# Mutating an antibody Fv against a UPF0033 domain

The site on this UPF0033 domain-containing protein from Alphaproteobacteria mixes nonpolar and charged chemistry. Its largely helical surface places leucines and a phenylalanine among lysines, an arginine and an aspartate, so a binder must cover hydrophobic groups without stranding the neighboring charges. All structures and binding effects described here are computed, not measured.

Target: MIEEHDFIGLKCPLPVLKAKRVLKNLIKGKKVTFISDDPASPIDFTHFSENEGYEISIKSTSKGIHYFTMYKNET

Starting Fv: VH: EVQLVESGGGLVQPGRSLRLSCTTSGFTFSDYIISWFRQAPGKGLEWVGFIYPKFKGYTAEYAAFVKGRFTISRDDSRSIAYLQMTSLKPEDTAVYYCSRIGFFSLKADYWGQGTLVTVSS VL: DILMTQTPLSLSVTPGQPASISCKSSQSLLEKFGLEEPYWYLQKPGQSPQLLIYEVSNRFSGVPERFSGSGSGTDFTLKIRRVEAEDVGVYYCMQTNEVPYTFGQGTKVEIK

Modelled complex:
């Protein structure tokens, strides 16, 4: 089961900022999913993952709900 | 060392325009939000607005009192941000500060020394 | 808009004595996963603001250990364990939970 964090209702940059705090303590190789309905979140999370070296998978619904599954590779 | 230096303040008549500059050094300017704050003489601090970095399309947010009159812009190649003020009113009289805000921290950790804008006839 | 209300607005302290400044927000700043504000700033006489405390209780680089922040939800406190002469100035709390970013009115701390 992948740990999930619900950030629906939060606006840029709060979803990615809160995700950063969760990811700071994440054990390498473990996956976590963040949920956001802010249209800005895909850009924010993509930029964050590139800057910090996280793997990211983005899935979005037709209702504008975004799921960001992230982890960091071991070594 | 991180530095921000405001310039361009002065005495202007009501209804006139003025452009402030925030010249920066000692950090990767293109990674940061640049925010303007102000402080009227003898009063508290007030947020004016900020401009996002390039990856957010350089979009800006403004306090309600300045919407439509002030425009924030930046030149990442020169590490300078600007506050263009138009239709100035006496209540805009203040020391104007710029500060950097980390996008992933929201800390306004370093501030300039401020530049005084006086709007008076 | 989130209103930040500071009390007291003025505080006169004997050197070496503690000081406590309250900041209340009009909306809860508690976030489900740990983004709790506020930020605390000191503006010394004739100077620009300097960051003291970020994210409720974290001291910024170079801030003496006598400064501490605490609180949750709507109620937040800055404490100075033993006030020194260099601590005089106006203290502000600020929230960044939503735009517009807002400050408390300020608390002027003086030595008596």
């Amino acid at each position: 089961m992948i740990e999930e964090h619900d950030f629906i209702g939060l606006k840029c940059p709060l979803p990615v900022l809160k995700a950063k705090r969760v990811l700071k303590n994440l054990i390498k190789g473990k996956k976590v999913t963040f949920i956001s309905d802010d249209p800005a979140s895909p850009i924010d999370f993509t930029h964050f993952s590139e800057n910090e070296g996280y793997e990211i998978s983005i899935k979005s619904t037709s209702k504008g709900i975004h799921y960001f599954t992230m982890y960091k590779n071991e070594t | 060392e991180v530095q921000l230096v405001e310039s361009g303040g002065g005495l202007v008549q009501p209804g006139r325009s003025l452009r402030l500059s925030c010249t920066t050094s000692g950090f990767t300017f293109s990674d940061y939000i640049i925010s303007w704050f102000r402080q009227a003489p003898g009063k508290g601090l007030e947020w004016v607005g900020f401009i996002y970095p390039k990856f957010k399309g350089y979009t800006a947010e403004y306090a309600a009192f300045v919407k439509g009159r002030f425009t924030i812009s930046r030149d990442d190649s020169r590490s300078i941000a600007y506050l263009q003020m138009t239709s100035l009113k006496p209540e805009d009289t203040a020391v104007y500060y710029c500060s950097r805000i980390g996008f992933f921290s929201l800390k306004a950790d370093y501030w300039g020394q401020g530049t005084l804008v006086t709007v008076s006839s | 808009d989130i209103l930040m209300t500071q009390t007291p607005l003025s505080l006169s302290v004997t050197p070496g004595q503690p000081a406590s400044i309250s900041c209340k927000s009009s909306q809860s700043l508690l976030e489900k996963f740990g983004l709790e504000e506020p930020y605390w700033y000191l503006q010394k006489p004739g100077q620009s603001p300097q960051l003291l405390i970020y994210e409720v209780s974290n001291r910024f680089s170079g801030v003496p250990e006598r400064f501490s922040g605490s609180g949750s939800g709507t109620d937040f406190t800055l404490k100075i364990r033993r006030v020194e002469a260099e601590d005089v100035g106006v203290y502000y709390c600020m929230q960044t939970n939503e735009v517009p970013y807002t400050f408390g009115q300020g608390t002027k701390v003086e030595i008596k």

Binder residues carry H: for the heavy chain or L: for the light chain, and target residues have no prefix. Numbering is sequential along each chain. Each variant is built from and compared with the incumbent, the best design so far.

## 1. H:F104Y/H:S105D

In CDR-H3, H:Phe104 lies against Val16, Lys20, His47 and Phe48, with a backbone hydrogen bond to Lys20, while H:Ser105 grazes Leu17. Predicted affinity is higher with the pair, and this variant becomes the incumbent.

H:Tyr104 keeps the ring contacts and hydrogen-bonds to the Phe48 backbone, although the bond to Lys20 is absent. H:Asp105 still only grazes Leu17. Elsewhere, L:Phe33 gains Leu10 and a backbone hydrogen bond to Lys18, and L:Leu35 loses Arg21. The added hydroxyl plausibly anchors the ring, but neither mutation is isolated.

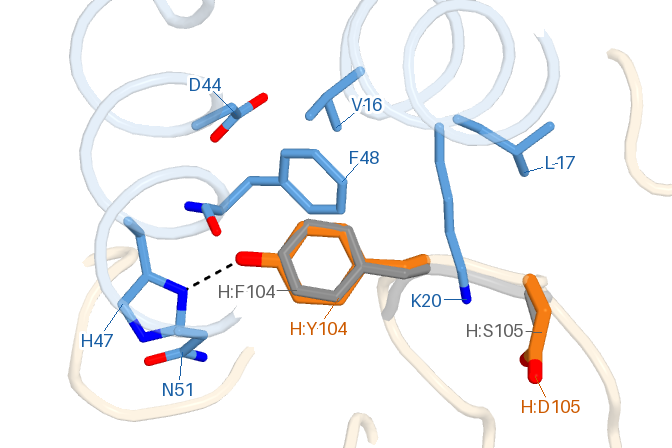
H:F104Y/H:S105D near Val16, Lys20, His47 and Phe48, with old side chains gray, new ones orange and target residues blue. The close-ups each come from a single predicted structure, whose polar contacts are dashed; the text follows the consensus of the predictions, so the two can differ.

## 2. H:Y104F/L:K32R

H:Tyr104 holds the ring contacts and Phe48 hydrogen bond just described, and L:Lys32 in CDR-L1 brushes Leu10. The combination is expected to reduce affinity sharply and is discarded.

No reliable bound arrangement emerges. Losing the hydroxyl may contribute, but the starting design docks with phenylalanine here, so the arginine or the neighboring H:Asp105 may also matter.

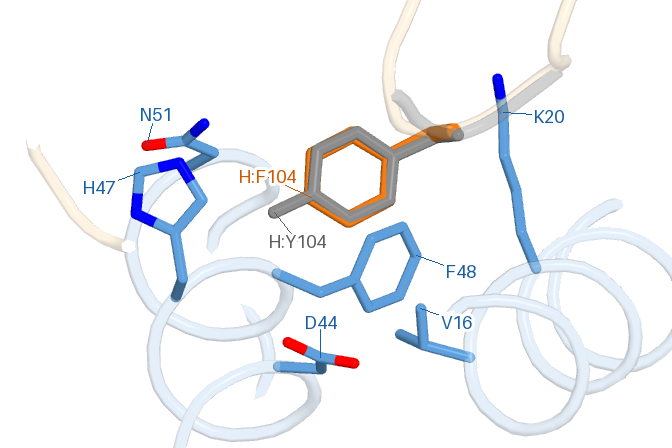
H:Y104F with Val16, Lys20, His47 and Phe48.

## 3. L:F33Y

L:Phe33 in CDR-L1 rests on Leu10 and Leu14, and its backbone hydrogen-bonds to Lys18. With tyrosine, predicted affinity is much lower, so phenylalanine stays.

The new ring contacts Phe7 in place of those partners. A hydroxyl is costly to bury among leucines, which may explain the displacement.

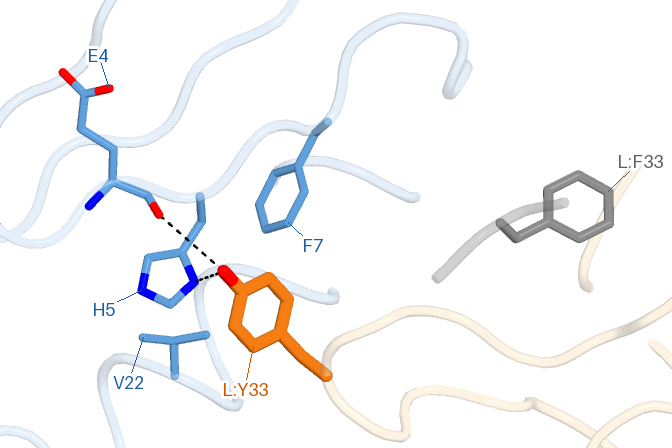
L:F33Y near His5 and Phe7, with the old binder laid onto the new pose.

## 4. H:F55Y

H:Phe55 in CDR-H2 sits against His47. Adding a hydroxyl is expected to reduce affinity greatly, and the incumbent stands.

The variant cannot be placed on the target with confidence. The site may lack room or a polar partner for the hydroxyl, though no contacts are available to confirm this.

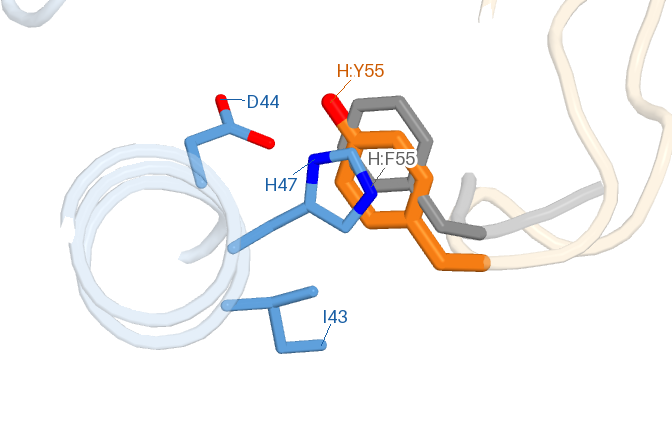
H:F55Y with Ile43, Asp44 and His47.

## 5. L:E37D

L:Glu37 in CDR-L1 contacts Leu17 and forms a salt bridge with Arg21. Predicted affinity is lower with aspartate, which is not retained.

L:Asp37 has no persistent target contact. The loop's contacts also shift: L:Phe33 trades Leu14 and Lys18 for Phe7 and Arg21, L:Leu35 loses Lys18, and L:Glu36 meets Leu17. Aspartate preserves the charge but, one methylene shorter, probably lacks the reach.

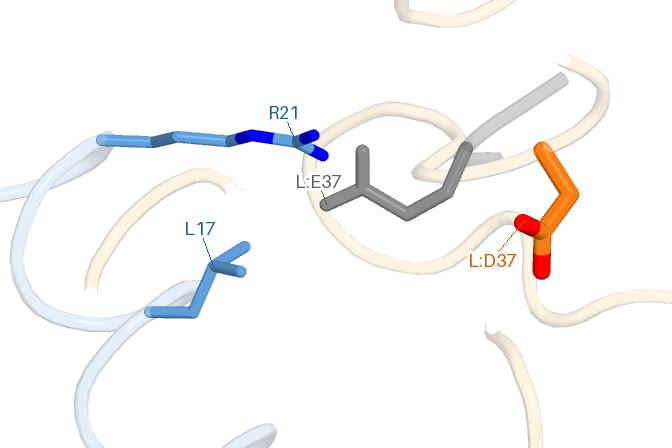
L:E37D with Leu17 and Arg21.

## 6. H:Y104W

H:Tyr104 sits among Val16, Lys20, His47 and Phe48 and bonds to the Phe48 backbone. Tryptophan gives a far lower predicted affinity and is rejected.

No dependable pose is found. The indole may be too wide for this space, and it cannot place a donor where tyrosine does.

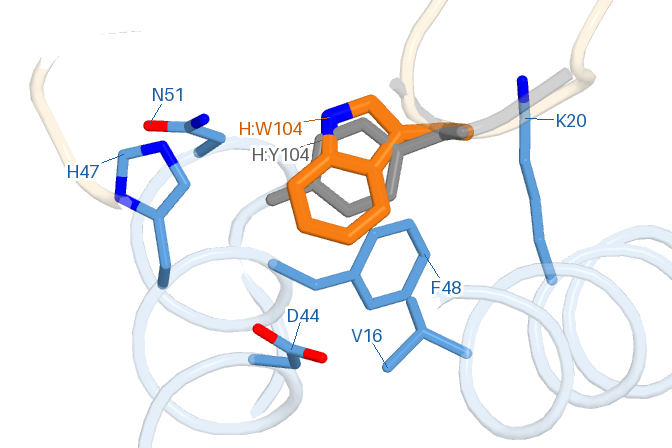
H:Y104W with Val16, Lys20, His47 and Phe48.

## 7. H:L106F/L:F33Y

H:Leu106 in CDR-H3 covers Pro13 and Leu17, while L:Phe33 engages Leu10, Leu14 and Lys18. Together the mutations are expected to reduce affinity substantially, and neither is kept.

The binding mode becomes uncertain. Because L:F33Y alone causes a large predicted loss, the effect of H:L106F remains unresolved.

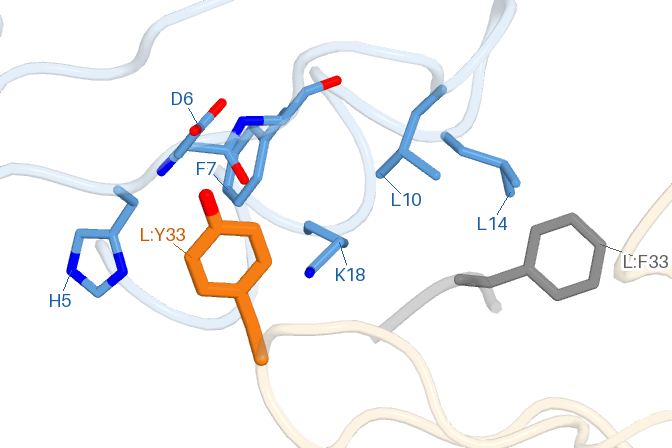
L:F33Y near Leu10, Leu14 and Lys18, with the variant laid onto the earlier design's pose.

## 8. L:P38I

L:Pro38 in CDR-L1 makes no lasting contact with the target. Isoleucine is expected to enhance affinity and enters the incumbent.

L:Ile38 also stays clear of the target, so contacts do not explain the gain. Replacing proline frees the backbone and restores an amide hydrogen, which might help position the adjacent L:Glu37.

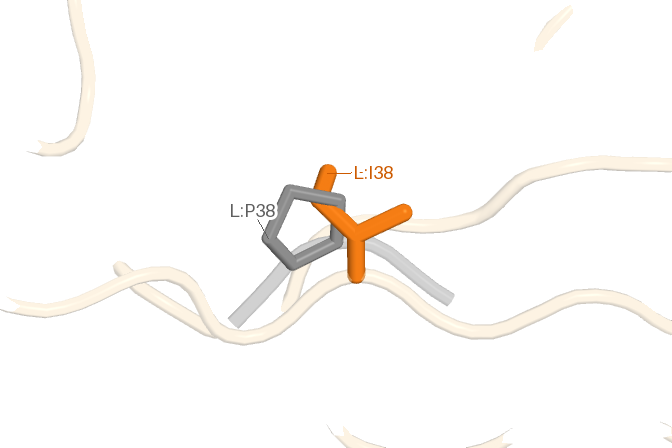
L:P38I, with no target residue close enough to be drawn.

## 9. L:K32M/L:G34P

L:Lys32 and L:Gly34 flank L:Phe33 and lightly touch Leu10 and Lys18, respectively. Predicted affinity is much lower for this variant, leaving the incumbent in place.

L:Met32 brushes Asp6, L:Pro34 has no stable contact, and L:Phe33 exchanges Leu14 for Phe7. Proline may forbid a turn that glycine allows, but its effect cannot be separated from removal of the lysine.

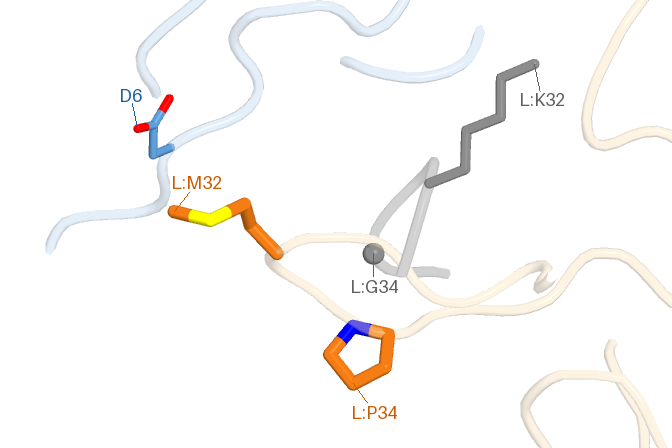
L:K32M/L:G34P near Asp6, with the old binder laid onto the new pose.

## 10. L:E37D

L:Glu37, now beside L:Ile38, still contacts Leu17 and pairs with Arg21. In this background too, aspartate is expected to reduce affinity, and glutamate remains.

L:Asp37 only skims Leu14, Leu17 and Arg21, without a salt bridge. Agreement across both backgrounds supports side-chain length as the cause.

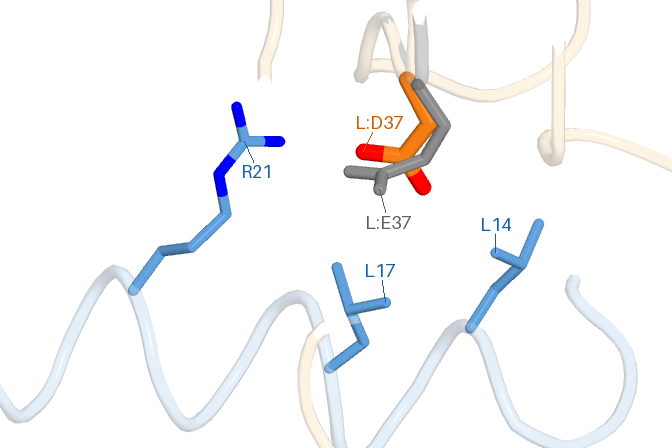
L:E37D with Leu14, Leu17 and Arg21.

## 11. H:F55L

In the current incumbent, H:Phe55 contacts both Ile43 and His47. Leucine leaves predicted affinity far lower and is dropped.

H:Leu55 retains both partners, but H:Phe103 loses Cys12, Pro13 and Asp44. The flat ring at H:55 may therefore help seat CDR-H3 in a way that a branched side chain cannot.

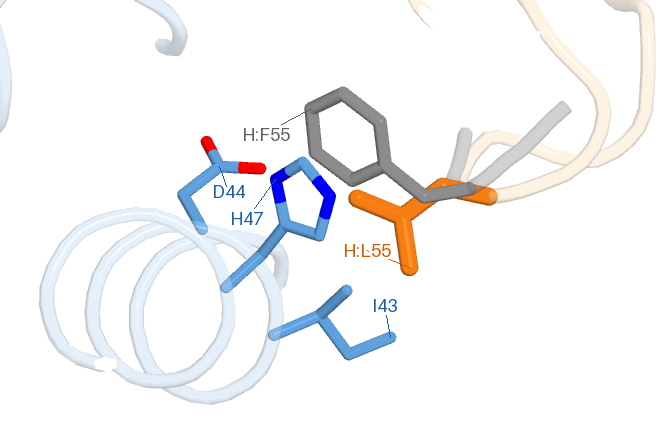
H:F55L with Ile43, Asp44 and His47.

## 12. L:I38F

L:Ile38 has no regular partner on the target. Predicted affinity is lower with phenylalanine, so isoleucine is kept.

L:Phe38 gains no steady contact, and L:Phe33 loses Leu14. The bulkier group may disturb CDR-L1 from within the antibody.

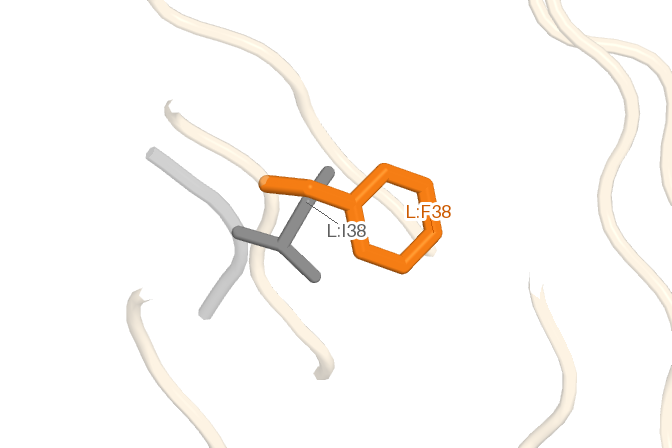
L:I38F, with no target residue near enough to be drawn.

## 13. L:N97L

L:Asn97 in CDR-L3 makes marginal contact with Leu14. Predicted affinity is essentially unchanged by leucine, and the incumbent is not replaced.

L:Leu97 does settle against Leu14. The added nonpolar contact apparently contributes little or is offset elsewhere.

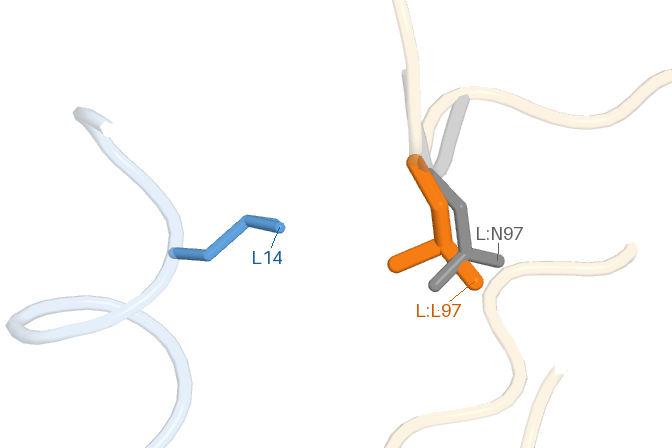
L:N97L with Leu14.

## 14. H:L106N

H:Leu106 lies over Pro13 and Leu17. Asparagine is expected to reduce affinity and is not carried forward.

H:Asn106 keeps Leu17, but both it and H:Phe103 lose Pro13. A polar amide is probably a poor cover for this hydrophobic surface.

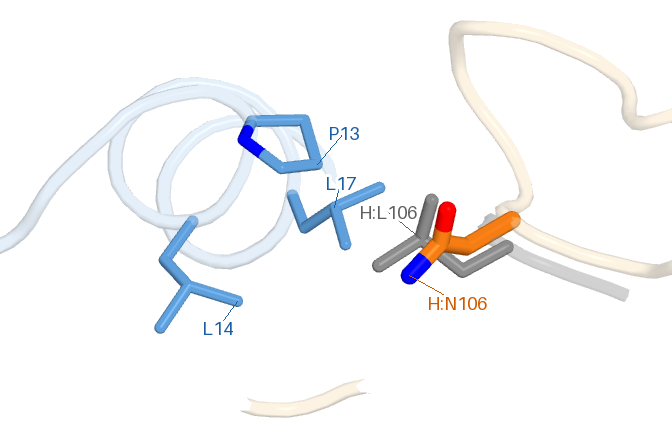
H:L106N with Pro13, Leu14 and Leu17.

## 15. H:F103Y

H:Phe103 in CDR-H3 contacts Cys12, Pro13 and Asp44. Predicted affinity is higher with tyrosine, making this variant the incumbent.

H:Tyr103 gives up Cys12, keeps Pro13 and Asp44, and adds a hydrogen bond to Asp44. H:Tyr104 also gains a bond to the Asp44 backbone. The new hydroxyl likely helps because an acceptor lies within reach.

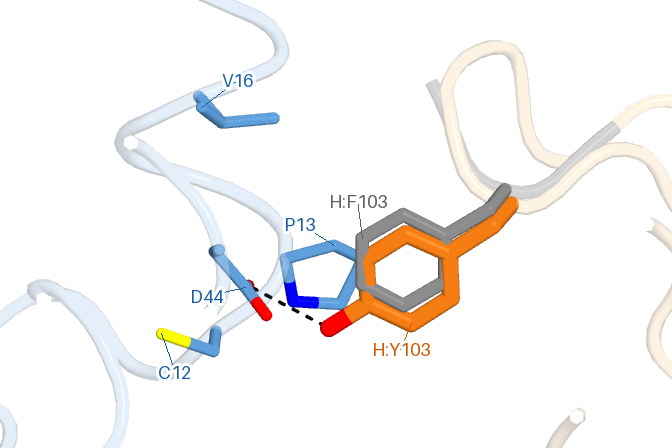
H:F103Y with Cys12, Pro13, Val16 and Asp44.

## Final design and site requirements

The best design carries H:F103Y/H:F104Y/H:S105D/L:P38I. Its interface is modelled with confidence, and its predicted affinity is much higher than that of the starting Fv.

Final Fv: VH: EVQLVESGGGLVQPGRSLRLSCTTSGFTFSDYIISWFRQAPGKGLEWVGFIYPKFKGYTAEYAAFVKGRFTISRDDSRSIAYLQMTSLKPEDTAVYYCSRIGYYDLKADYWGQGTLVTVSS VL: DILMTQTPLSLSVTPGQPASISCKSSQSLLEKFGLEEIYWYLQKPGQSPQLLIYEVSNRFSGVPERFSGSGSGTDFTLKIRRVEAEDVGVYYCMQTNEVPYTFGQGTKVEIK

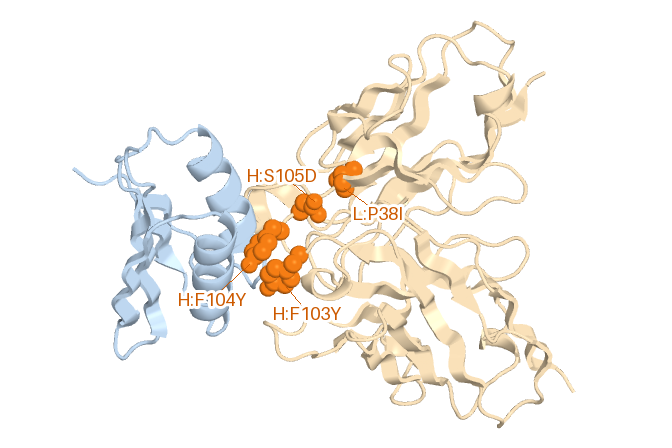
The final complex, with the target pale blue, the binder pale orange and side chains that differ from the start as orange spheres.

The predictions favor tyrosine where its hydroxyl finds a partner: H:Tyr103 at Asp44, and H:Tyr104, introduced together with H:Asp105, against Val16, His47 and Phe48. They favor plain phenylalanine at H:55, against Ile43 and His47, and at L:33, against Leu10 and Leu14. Leucine suits H:106 over Pro13 and Leu17, and isoleucine is preferred at L:38 despite lacking steady target contact.

Arg21 appears to need the reach of glutamate at L:37. The salt bridges from L:Glu55 to Arg21 and from H:Lys56 to Asp44 also feature in the final interface, as does L:Leu35 along Leu14, Leu17, Lys18 and Arg21, though none of these binder positions is varied.

The predictions disfavor hydroxyls at H:55 and L:33, leucine at H:55, larger side chains at H:104 and L:38, a polar amide at H:106, a shorter acid at L:37, and the paired L:K32M/L:G34P change around L:Phe33.